The target is RidA, an enamine deaminase of the YjgF/YER057c/UK114 family from Actinomycetota: MSRESVDAPGCGHATPIPAASRIGPLLASSVVAPYDVGTREVPADAGEQVANVFRRAGLILAAADAGWADVLRITFFTTGPATRDAIDRVWTEHFPDPESRPARHTQLVTLPAGMEVQCEFLAVLPA

The starting binder is a nanobody: DVQLQASGGGSVQAGGSLRLSCVASQNISSFYAVGWYRQVPGSQRERVALIVDDYILAAGSVEGRFTISRDNAKNSIYLQMNNLKPEDSAVYYCRAIDRRYYWGQGTQVTVSS

The two are predicted to dock like this:
């Protein structure tokens, strides 16, 4: 199986990394930043940043011909506890069945100025 | 169960136009993504155009020639195909995604030189 880069318009990086990388059924995203879609603008509100991270992750999934049901794990990177309630709300909207949710881990980190949340995800694509 | 019914395929000369339609059995606003894929024999299905929320993901090869749209009131997804080329010949499938994946039956598009 060869490795393929996934490009999602509006989700590009300033550095030489793809939006995601795929080998066979395995898809791994690069960093998913909280920009307004199609811009490099980070909203001040943490809830809006969380919504942006999920929206951009959804675009990457769609660009890989995948969906939220294929997500195995999401790791969140946050600057403080204020984002957790916002993450939980959007999380339960995307993953309402408690018997079928991705694995989740949240790490407290330093992020670029203005950002309060980022994520990365792993997905398993259908055969 | 979700059903997607595609129509509008046919034969056309290069440079011509076709409009594909796909009618869903349920409210299309409930889907995370809706759109069109195509497949030539011996190849994998490839994305032609997909609407994800309000964002459009379109293949570079059709950019400027194909326009995807939806009509929520009619539960319909459309693909307007202009300036068709022989390499656009394929079976076209509509697709919907929520927590599951749904495919329509294919509709054949044939573009002759």
């Amino acid at each position: 199986m060869s490795r393929e880069s996934v490009d999602a318009p509006g989700c590009g990086h300033a550095t030489p990394i793809p939006a995601a990388s795929r080998i066979g059924p395995l898809l791994a995203s690069s960093v998913v930043a909280p920009y307004d879609v199609g811009t490099r603008e980070v909203p001040a509100d943490a809830g809006e940043q969380v919504a942006n991270v999920f929206r951009r992750a959804g675009l990457i999934l769609a660009a890989a011909d995948a969906g939220w049901a294929d997500v195995l794990r999401i790791t969140f990177f946050t600057t403080g506890p204020a984002t957790r309630d916002a993450i939980d709300r959007v999380w339960t909207e995307h993953f309402p069945d408690p018997e079928s949710r991705p694995a989740r881990h949240t790490q407290l980190v330093t992020l670029p100025a203005g950002m309060e949340v980022q994520c990365e995800f792993l997905a398993v694509l259908p055969a | 169960d979700v059903q997607l019914q595609a129509s509008g395929g046919g034969s056309v000369q290069a440079g011509g136009s076709l409009r594909l339609s796909c009618v869903a059995s349920q409210n299309i606003s409930s889907f995370y993504a809706v759109g069109w894929y195509r497949q030539v024999p011996g190849s994998q299905r490839e994305r032609v155009a997909l609407i994800v929320d309000d964002y459009i993901l379109a293949a570079g090869s059709v950019e400027g020639r194909f326009t995807i749209s939806r009509d929520n009131a009619k539960n319909s997804i459309y693909l307007q195909m202009n300036n068709l080329k022989p390499e656009d010949s394929a079976v076209y499938y509509c697709r919907a995604i929520d927590r599951r994946y749904y495919w329509g039956q294919g509709t054949q598009v044939t573009v002759s030189s």

The site comprises the target's helical residues Arg55, Gly58, Leu59, Leu61, Ala62, Ala63, Trp68, Ala69 and Asp70, and its loop residues Pro9, Asp65, Ala66, Gly67 and Pro126. Numbering runs sequentially along each chain, without an antibody scheme.

Nothing here is measured: structures and outcomes alike come from a model. Each mutant is made from, and compared with, the best design so far, called the parent.

## D53N and D54P

What happens when D53N and D54P remove neighbouring negative charges from CDR2? Predicted affinity falls. The binder's Asp53 forms a salt bridge with target Arg55, which neutral asparagine cannot reproduce. Its neighbour Asp54 has no steady partner, though proline could distort the loop. The model cannot place this mutant reliably, so both explanations are inferences.

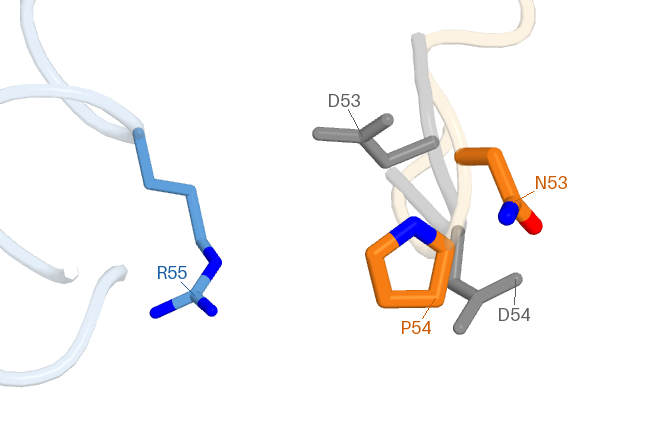
D53N and D54P near target Arg55, with old side chains in gray, new ones in orange and target residues in blue. Throughout, dashed lines are the polar contacts of just the one model drawn; the discussion ignores those that don't recur across predictions.

## Y55M, R99F and Y101Q

How does Y55M in CDR2 fare alongside R99F and Y101Q in CDR3? The mutant comes out behind in the prediction. In the parent, Tyr55 hydrogen-bonds to the backbone of target Pro9, Arg99 rests against target Pro96, and Tyr101 hydrogen-bonds to target Asp70 and the Gly67 backbone. The new contacts are uncertain, but flexible chains may be poor replacements for the tyrosine rings.

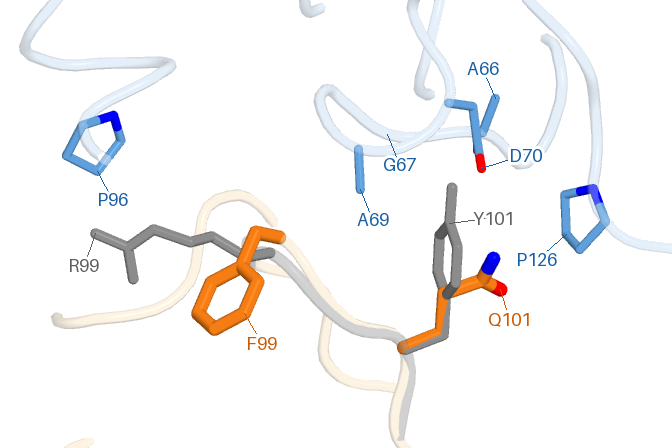
Y101Q and R99F, overlaid on the parent's pose, near target Gly67, Asp70 and Pro96.

## Y55G, R99N and Y101L

And if the same positions take Y55G, R99N and Y101L? Computed binding goes down. Glycine has no side chain to cover target Pro9, Val37 and Leu59, and leucine cannot supply the side-chain hydrogen bonds of binder Tyr101. No dependable complex emerges to show which loss matters.

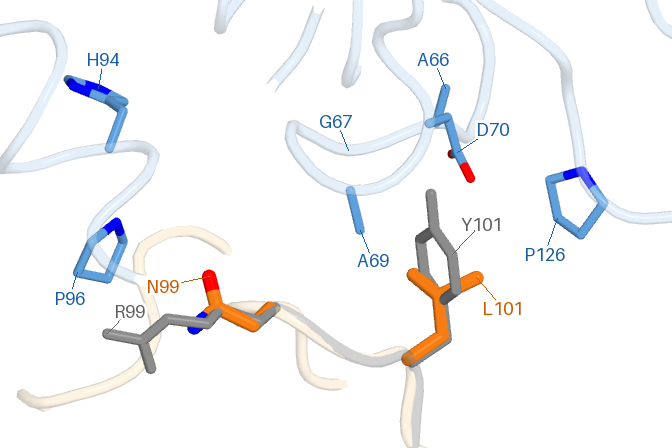
Y101L and R99N, overlaid on the parent's pose, near target Ala66, Asp70 and Pro96.

## L57P and Y101F

What do L57P in CDR2 and Y101F do together? The pair is predicted to be deleterious. Binder Leu57 lies against target Ala62 and Ala63, and proline could disturb the backbone there. Phenylalanine keeps the ring of binder Tyr101 but lacks its hydrogen-bonding hydroxyl. Either change could matter, and the mutant's placement is unresolved.

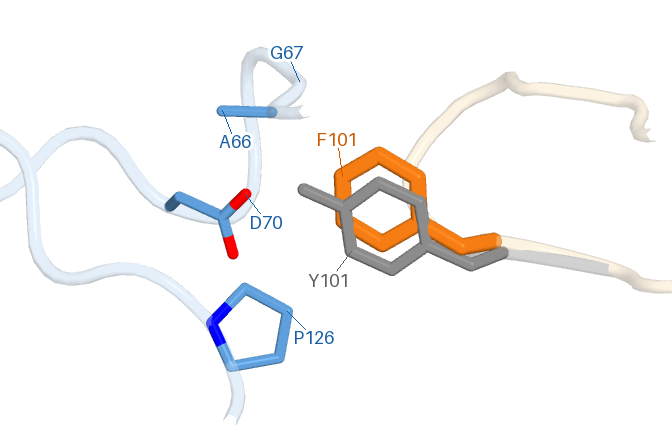
Y101F, overlaid on the parent's pose, near target Gly67 and Asp70.

## R95E and R99Y

How does CDR3 respond to R95E and R99Y? By the model, the mutant is less likely to bind. In the parent, Arg95 grazes target Asp65 and Arg99 meets target Pro96. A glutamate near that aspartate might be repelled, although there is no trustworthy structure to support the idea.

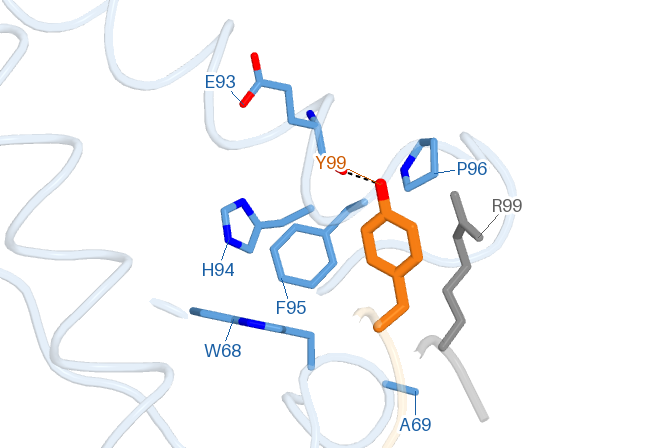
R99Y near target Trp68, His94 and Pro96.

## L57V and R99L

What about the aliphatic substitutions L57V and R99L? Predicted affinity drops. Valine may be too short to cover target Ala62 and Ala63 as leucine does, while R99L removes the long, charged chain beside target Pro96. With the mutant's position in doubt, the contacts cannot settle the cause.

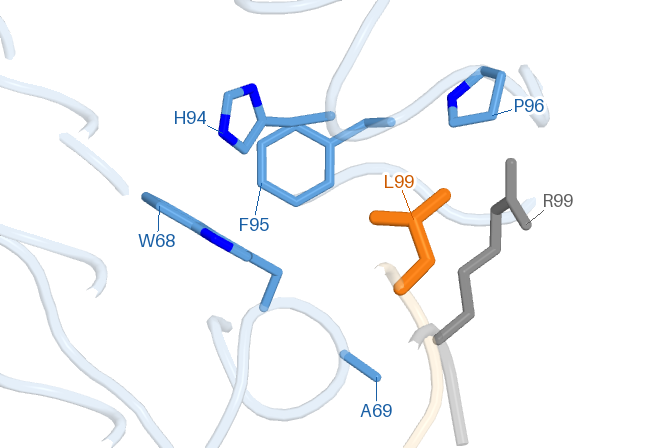
R99L near target Ala69, Phe95 and Pro96.

## Y32F, D98G and R99K

What follows from Y32F in CDR1, with D98G and R99K in CDR3? Predicted affinity rises sharply, and this mutant becomes the parent. Binder Tyr32 lies against target Gly58 and Trp68 and hydrogen-bonds to the Gly58 backbone. Phe32 gives up that bond but extends its reach to target Ala62 and Gly67. Glycines and alanines leave a shallow surface that plausibly suits a nonpolar ring.

The binder's Gly98 and Lys99 only brush target Ala69, and the contact with target Pro96 disappears. Elsewhere, binder Leu57 gains target Leu59, while Tyr55 and Tyr101 ease away from target Pro9 and Ala66 respectively. The substitutions arrive together, so none earns the credit alone.

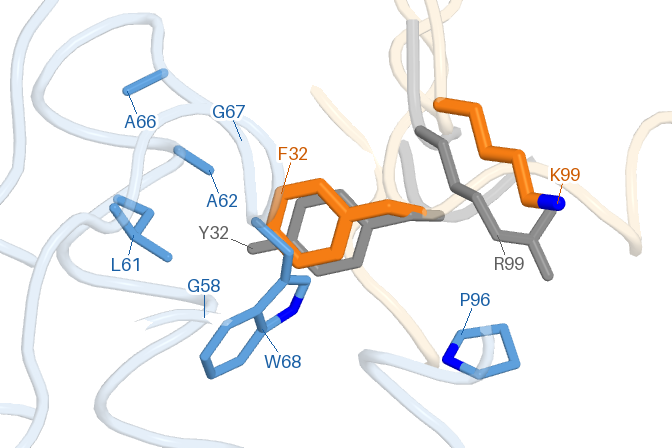
Y32F and R99K with target Gly58, Ala62, Trp68 and Pro96.

## L50I and Y101T

Where do L50I in CDR2 and Y101T leave the design? It comes out far behind in the prediction. Binder Ile50 meets target Ala62 more fully than leucine does. Thr101, however, holds nothing steadily, whereas tyrosine bonds to target Gly67 and Asp70 and leans on Pro126. Losing that reach probably outweighs the closer contact.

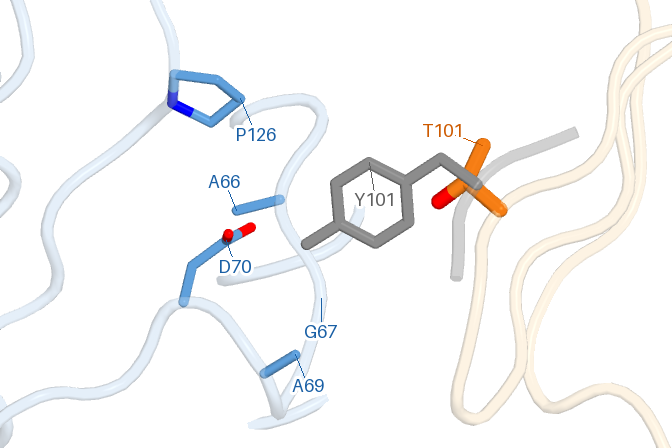
Y101T near target Gly67, Asp70 and Pro126.

## F32V, L50F and L57S

What if F32V, L50F and L57S redistribute the binder's bulk? Computed binding goes down steeply. Valine removes the ring spanning target Gly58, Ala62, Gly67 and Trp68, and serine removes the nonpolar cover over target Pro9, Leu59, Ala62 and Ala63. A new ring at binder position 50 apparently does not compensate, though the model finds no convincing arrangement to inspect.

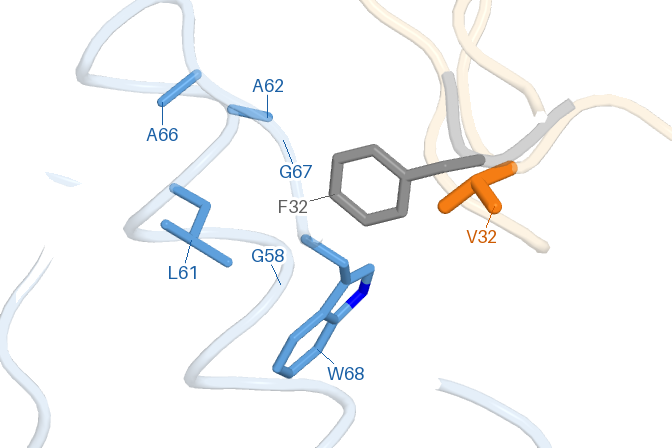
F32V, overlaid on the parent's pose, near target Gly58, Ala62 and Trp68.

## L50M, G98I and Y101G

How do L50M, G98I and Y101G play out? They are predicted to be strongly deleterious. Binder Met50 skims target Ala62 as leucine does, Ile98 finds no steady partner, and Gly101 loses all of the tyrosine's contacts. The binder shifts: its Ile97 reaches target Ala66, but its framework Arg47 loses a salt bridge to target Asp65 and its Leu57 leaves target Ala62. The missing ring may help hold the parent's orientation.

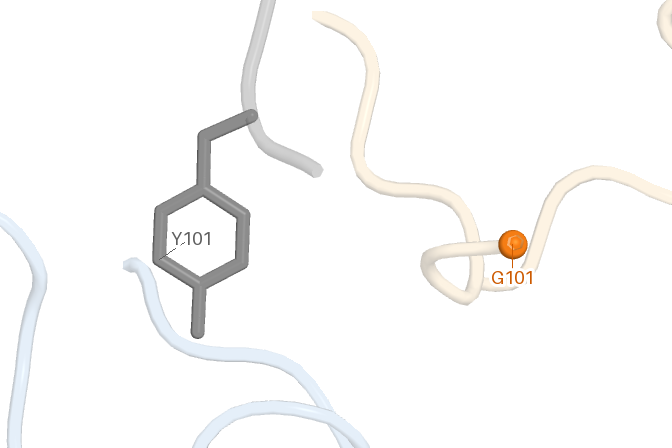
Y101G, with the parent overlaid on the mutant's pose.

## L50M and Y55G

And when L50M is paired with Y55G? The mutant is far less likely to bind, by the model. Neither new residue keeps a steady contact, so the binder gives up Tyr55's hold on target Val37, Arg55 and Leu59. The salt bridge to target Asp65 also passes from binder Arg47 to Arg95. Both the lost cover and this exchange may contribute.

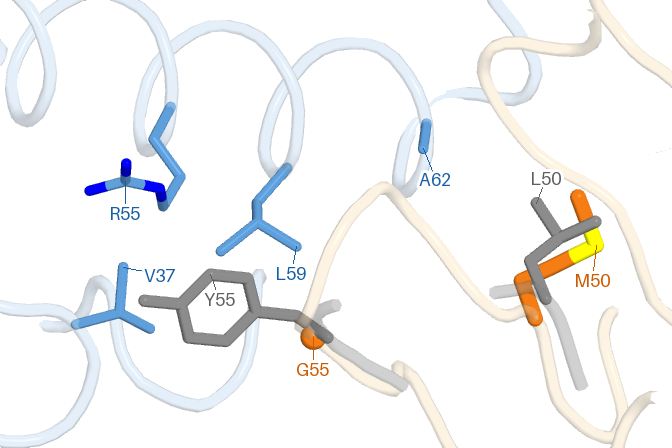
Y55G and L50M near target Val37, Arg55, Leu59 and Ala62.

## V52A and Y101H

What comes of the smaller side chains of V52A in CDR2 and Y101H? Computed binding goes up greatly, and both substitutions are carried forward. Binder Val52 presses on target Leu59 and Ala62, whereas Ala52 just grazes the latter. His101 lacks the tyrosine's bond to target Gly67, but keeps a hydrogen bond to Asp70, stays against Pro126 and adds Ala66.

Binder Leu50 now settles on target Ala62 and binder Ile97 on target Ala66, although Leu57 loses target Leu59. Less bulk may let neighbouring side chains seat more closely, but the two substitutions cannot be separated here.

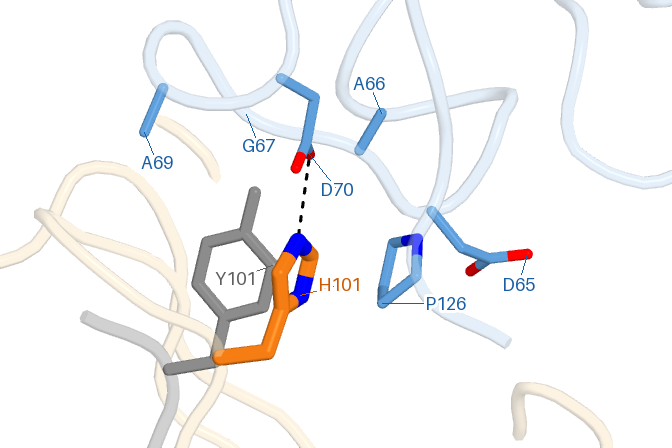
Y101H near target Ala66, Asp70 and Pro126.

## F32Q and R95Y

How does this parent take F32Q and R95Y? Predicted affinity falls a long way. Binder Gln32 hydrogen-bonds to the backbone of target Gly58 and Trp68, but gives up the ring's contacts with Leu61 and Ala62. Tyr95 loses arginine's light touch on target Asp65 and Pro126. Binder Asp53 regains its salt bridge, while Leu50 and Ile97 lose their alanine partners. The added polar bonds seem not to repay the lost nonpolar fit.

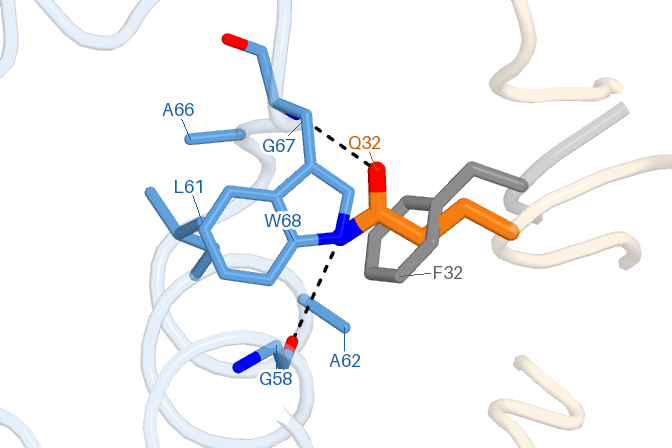
F32Q near target Gly58, Leu61, Ala62 and Trp68.

## Y55V and L57F

What if Y55V and L57F move the aromatic ring along CDR2? The mutant comes out ahead in the prediction and becomes the parent. Binder Val55 keeps the tyrosine's contact with target Leu59 and lets go of Val37. Phe57 retains leucine's contacts with target Pro9, Ala62 and Ala63 and adds Leu59. A broad ring may cover this nonpolar patch well enough for a smaller neighbour to suffice.

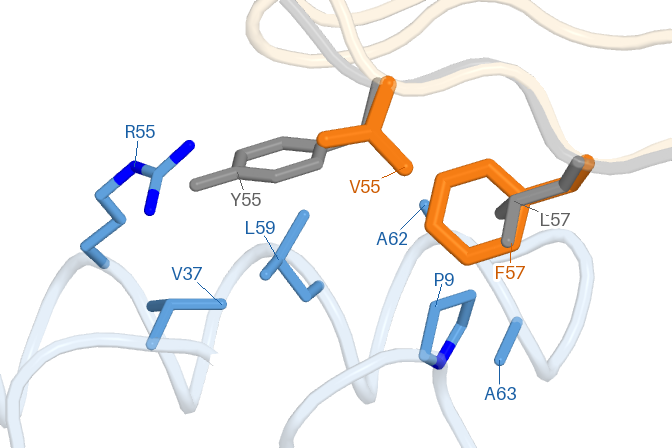
L57F and Y55V near target Pro9, Leu59, Ala62 and Ala63.

## A52M, F57V and R95S

What is the effect of A52M, F57V and R95S? Together they are predicted to be highly deleterious. Methionine may crowd the spot where binder Ala52 lightly meets target Leu59 and Ala62. Valine offers less surface than Phe57, and serine lacks arginine's reach toward target Asp65. These readings rest on the parent, since the mutant has no reliable placement.

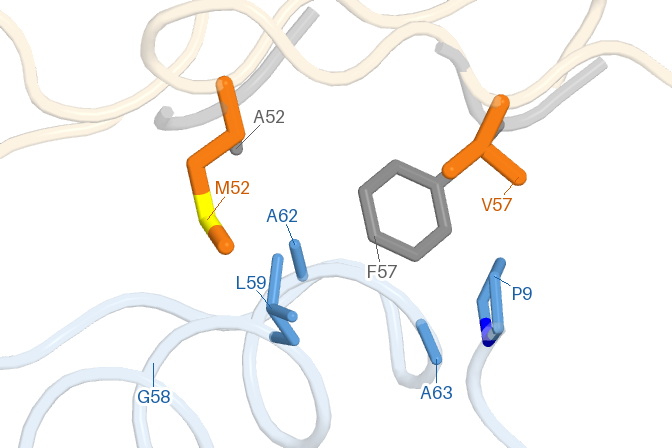
F57V and A52M, overlaid on the parent's pose, near target Pro9, Leu59 and Ala62.

## V55E and H101Y

What happens when V55E accompanies H101Y, which restores the original tyrosine? Computed binding goes down markedly. Binder Glu55 still meets target Leu59, but brings a charge to a nonpolar partner. Tyr101 keeps target Asp70 and Pro126 without histidine's contact to Ala66. The contacts change little for so large an effect, so the cost of stripping water from glutamate is only a possible explanation.

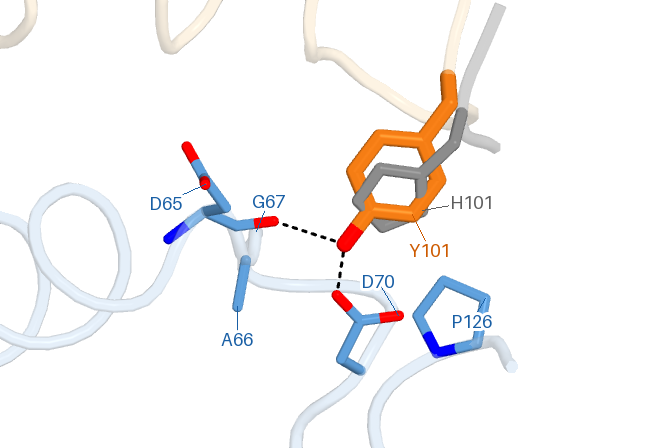
H101Y near target Ala66, Asp70 and Pro126.

## A52D and I97L

How do A52D and the CDR3 substitution I97L fare? The model makes this mutant much less likely to bind. Aspartate would put a charge beside target Leu59 and Ala62, and leucine's different branching might spoil the fit of binder Ile97 against target Ala66. The complex is too uncertain to confirm either.

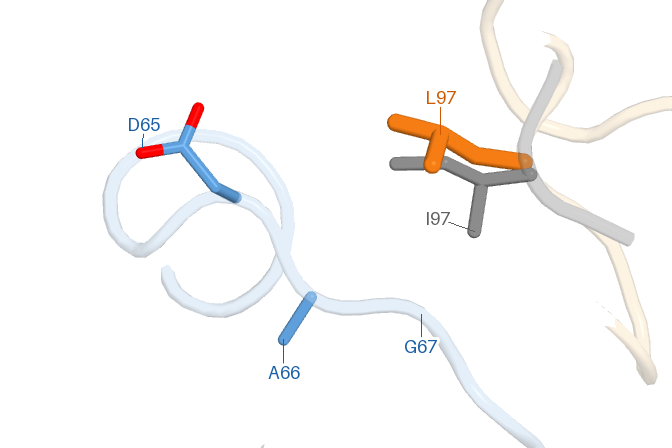
I97L, overlaid on the parent's pose, near target Asp65, Ala66 and Gly67.

## A52F and I97M

And with A52F and I97M at those positions? The mutant finishes far behind in the prediction. Unlike alanine, binder Phe52 spreads over target Gly58, Leu61, Ala62, Gly67 and Trp68. But binder Phe32 loses Gly58 and Ala62, suggesting that the rings compete for one surface. Met97 loosens the contact with target Ala66, and binder Arg47 loses its bond to the target's Ala63 backbone, although binder Arg95 gains a salt bridge to target Asp65.

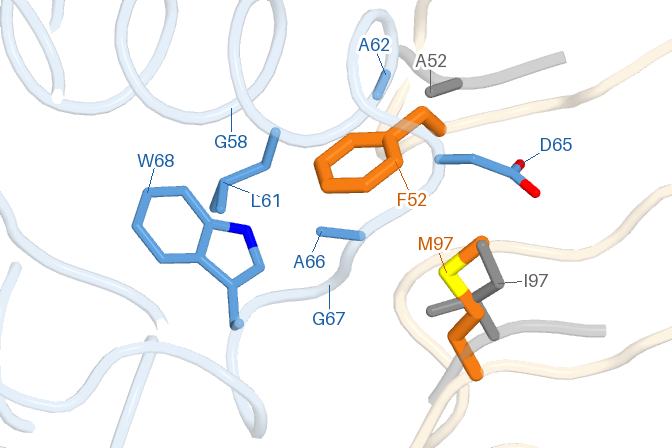
A52F and I97M near target Gly58, Ala62, Ala66 and Trp68.

## V55R and F57D

What do the opposite charges of V55R and F57D bring to CDR2? Predicted affinity falls heavily. Binder Arg55 lies against target Leu59 as valine does, but Asp57 merely brushes target Ala63, where phenylalanine also covers Pro9, Leu59 and Ala62. A short, charged side chain probably suits this nonpolar patch poorly.

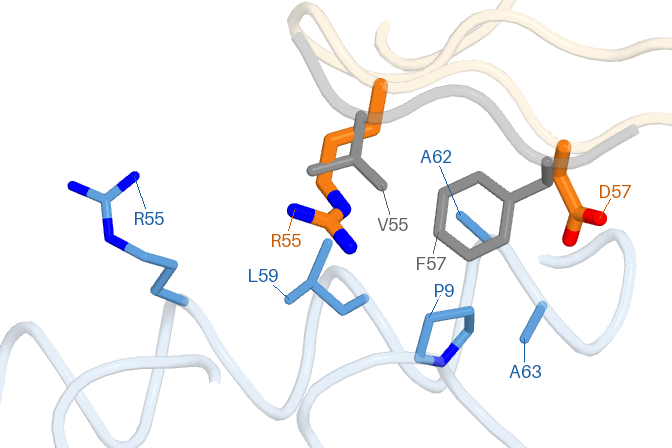
F57D and V55R near target Pro9, Leu59, Ala62 and Ala63.

## What this target wants

The best design carries Y32F, V52A, Y55V, L57F, D98G, R99K and Y101H. Its interface is confidently modelled, and it is predicted to be far more likely to bind than the starting nanobody.

Its sequence is: DVQLQASGGGSVQAGGSLRLSCVASQNISSFFAVGWYRQVPGSQRERVALIADDVIFAAGSVEGRFTISRDNAKNSIYLQMNNLKPEDSAVYYCRAIGKRHYWGQGTQVTVSS

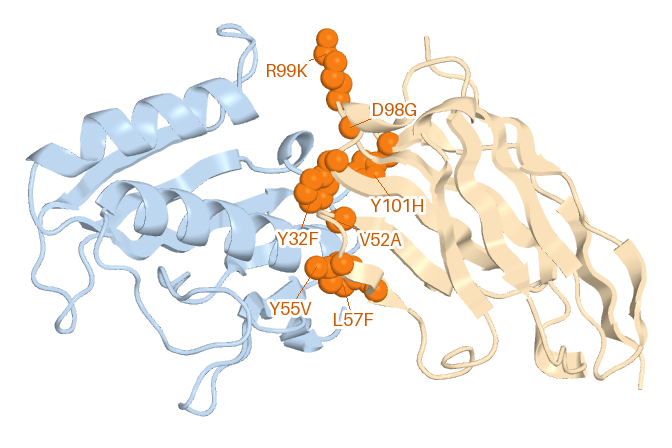
The whole final complex, with the target in pale blue, the binder in pale orange and side chains that differ from the start as orange spheres.

Every mutant combines substitutions, so preferences at single positions remain inferences. The predictions favor nonpolar rings over the target's small residues: binder Phe32 across Gly58, Ala62 and Gly67 and against Trp68, and binder Phe57 across Pro9, Leu59, Ala62 and Ala63. Around these rings they favor a small Ala52 and aliphatic support, with Leu50 on target Ala62, Val55 on target Leu59 and Ile97 on target Ala66.

The favored design also gives the target's charges partners. Framework Tyr37 and Arg47 engage target Asp65, with Arg47 also bonding to the backbone of target Ala62 and Ala63, though neither framework residue is varied here. Binder Asp53 pairs with target Arg55, and His101 offers a compact ring that hydrogen-bonds to target Asp70.

On the binder, the predictions disfavor bulk or charge at 52, charge or glycine at 55, small or polar replacements at 32 and 57, and loss of the hydrogen-bonding ring at 101. They also favor leaving Arg95 and Ile97 in place, and avoiding new contacts that come at the expense of a well-seated neighbour.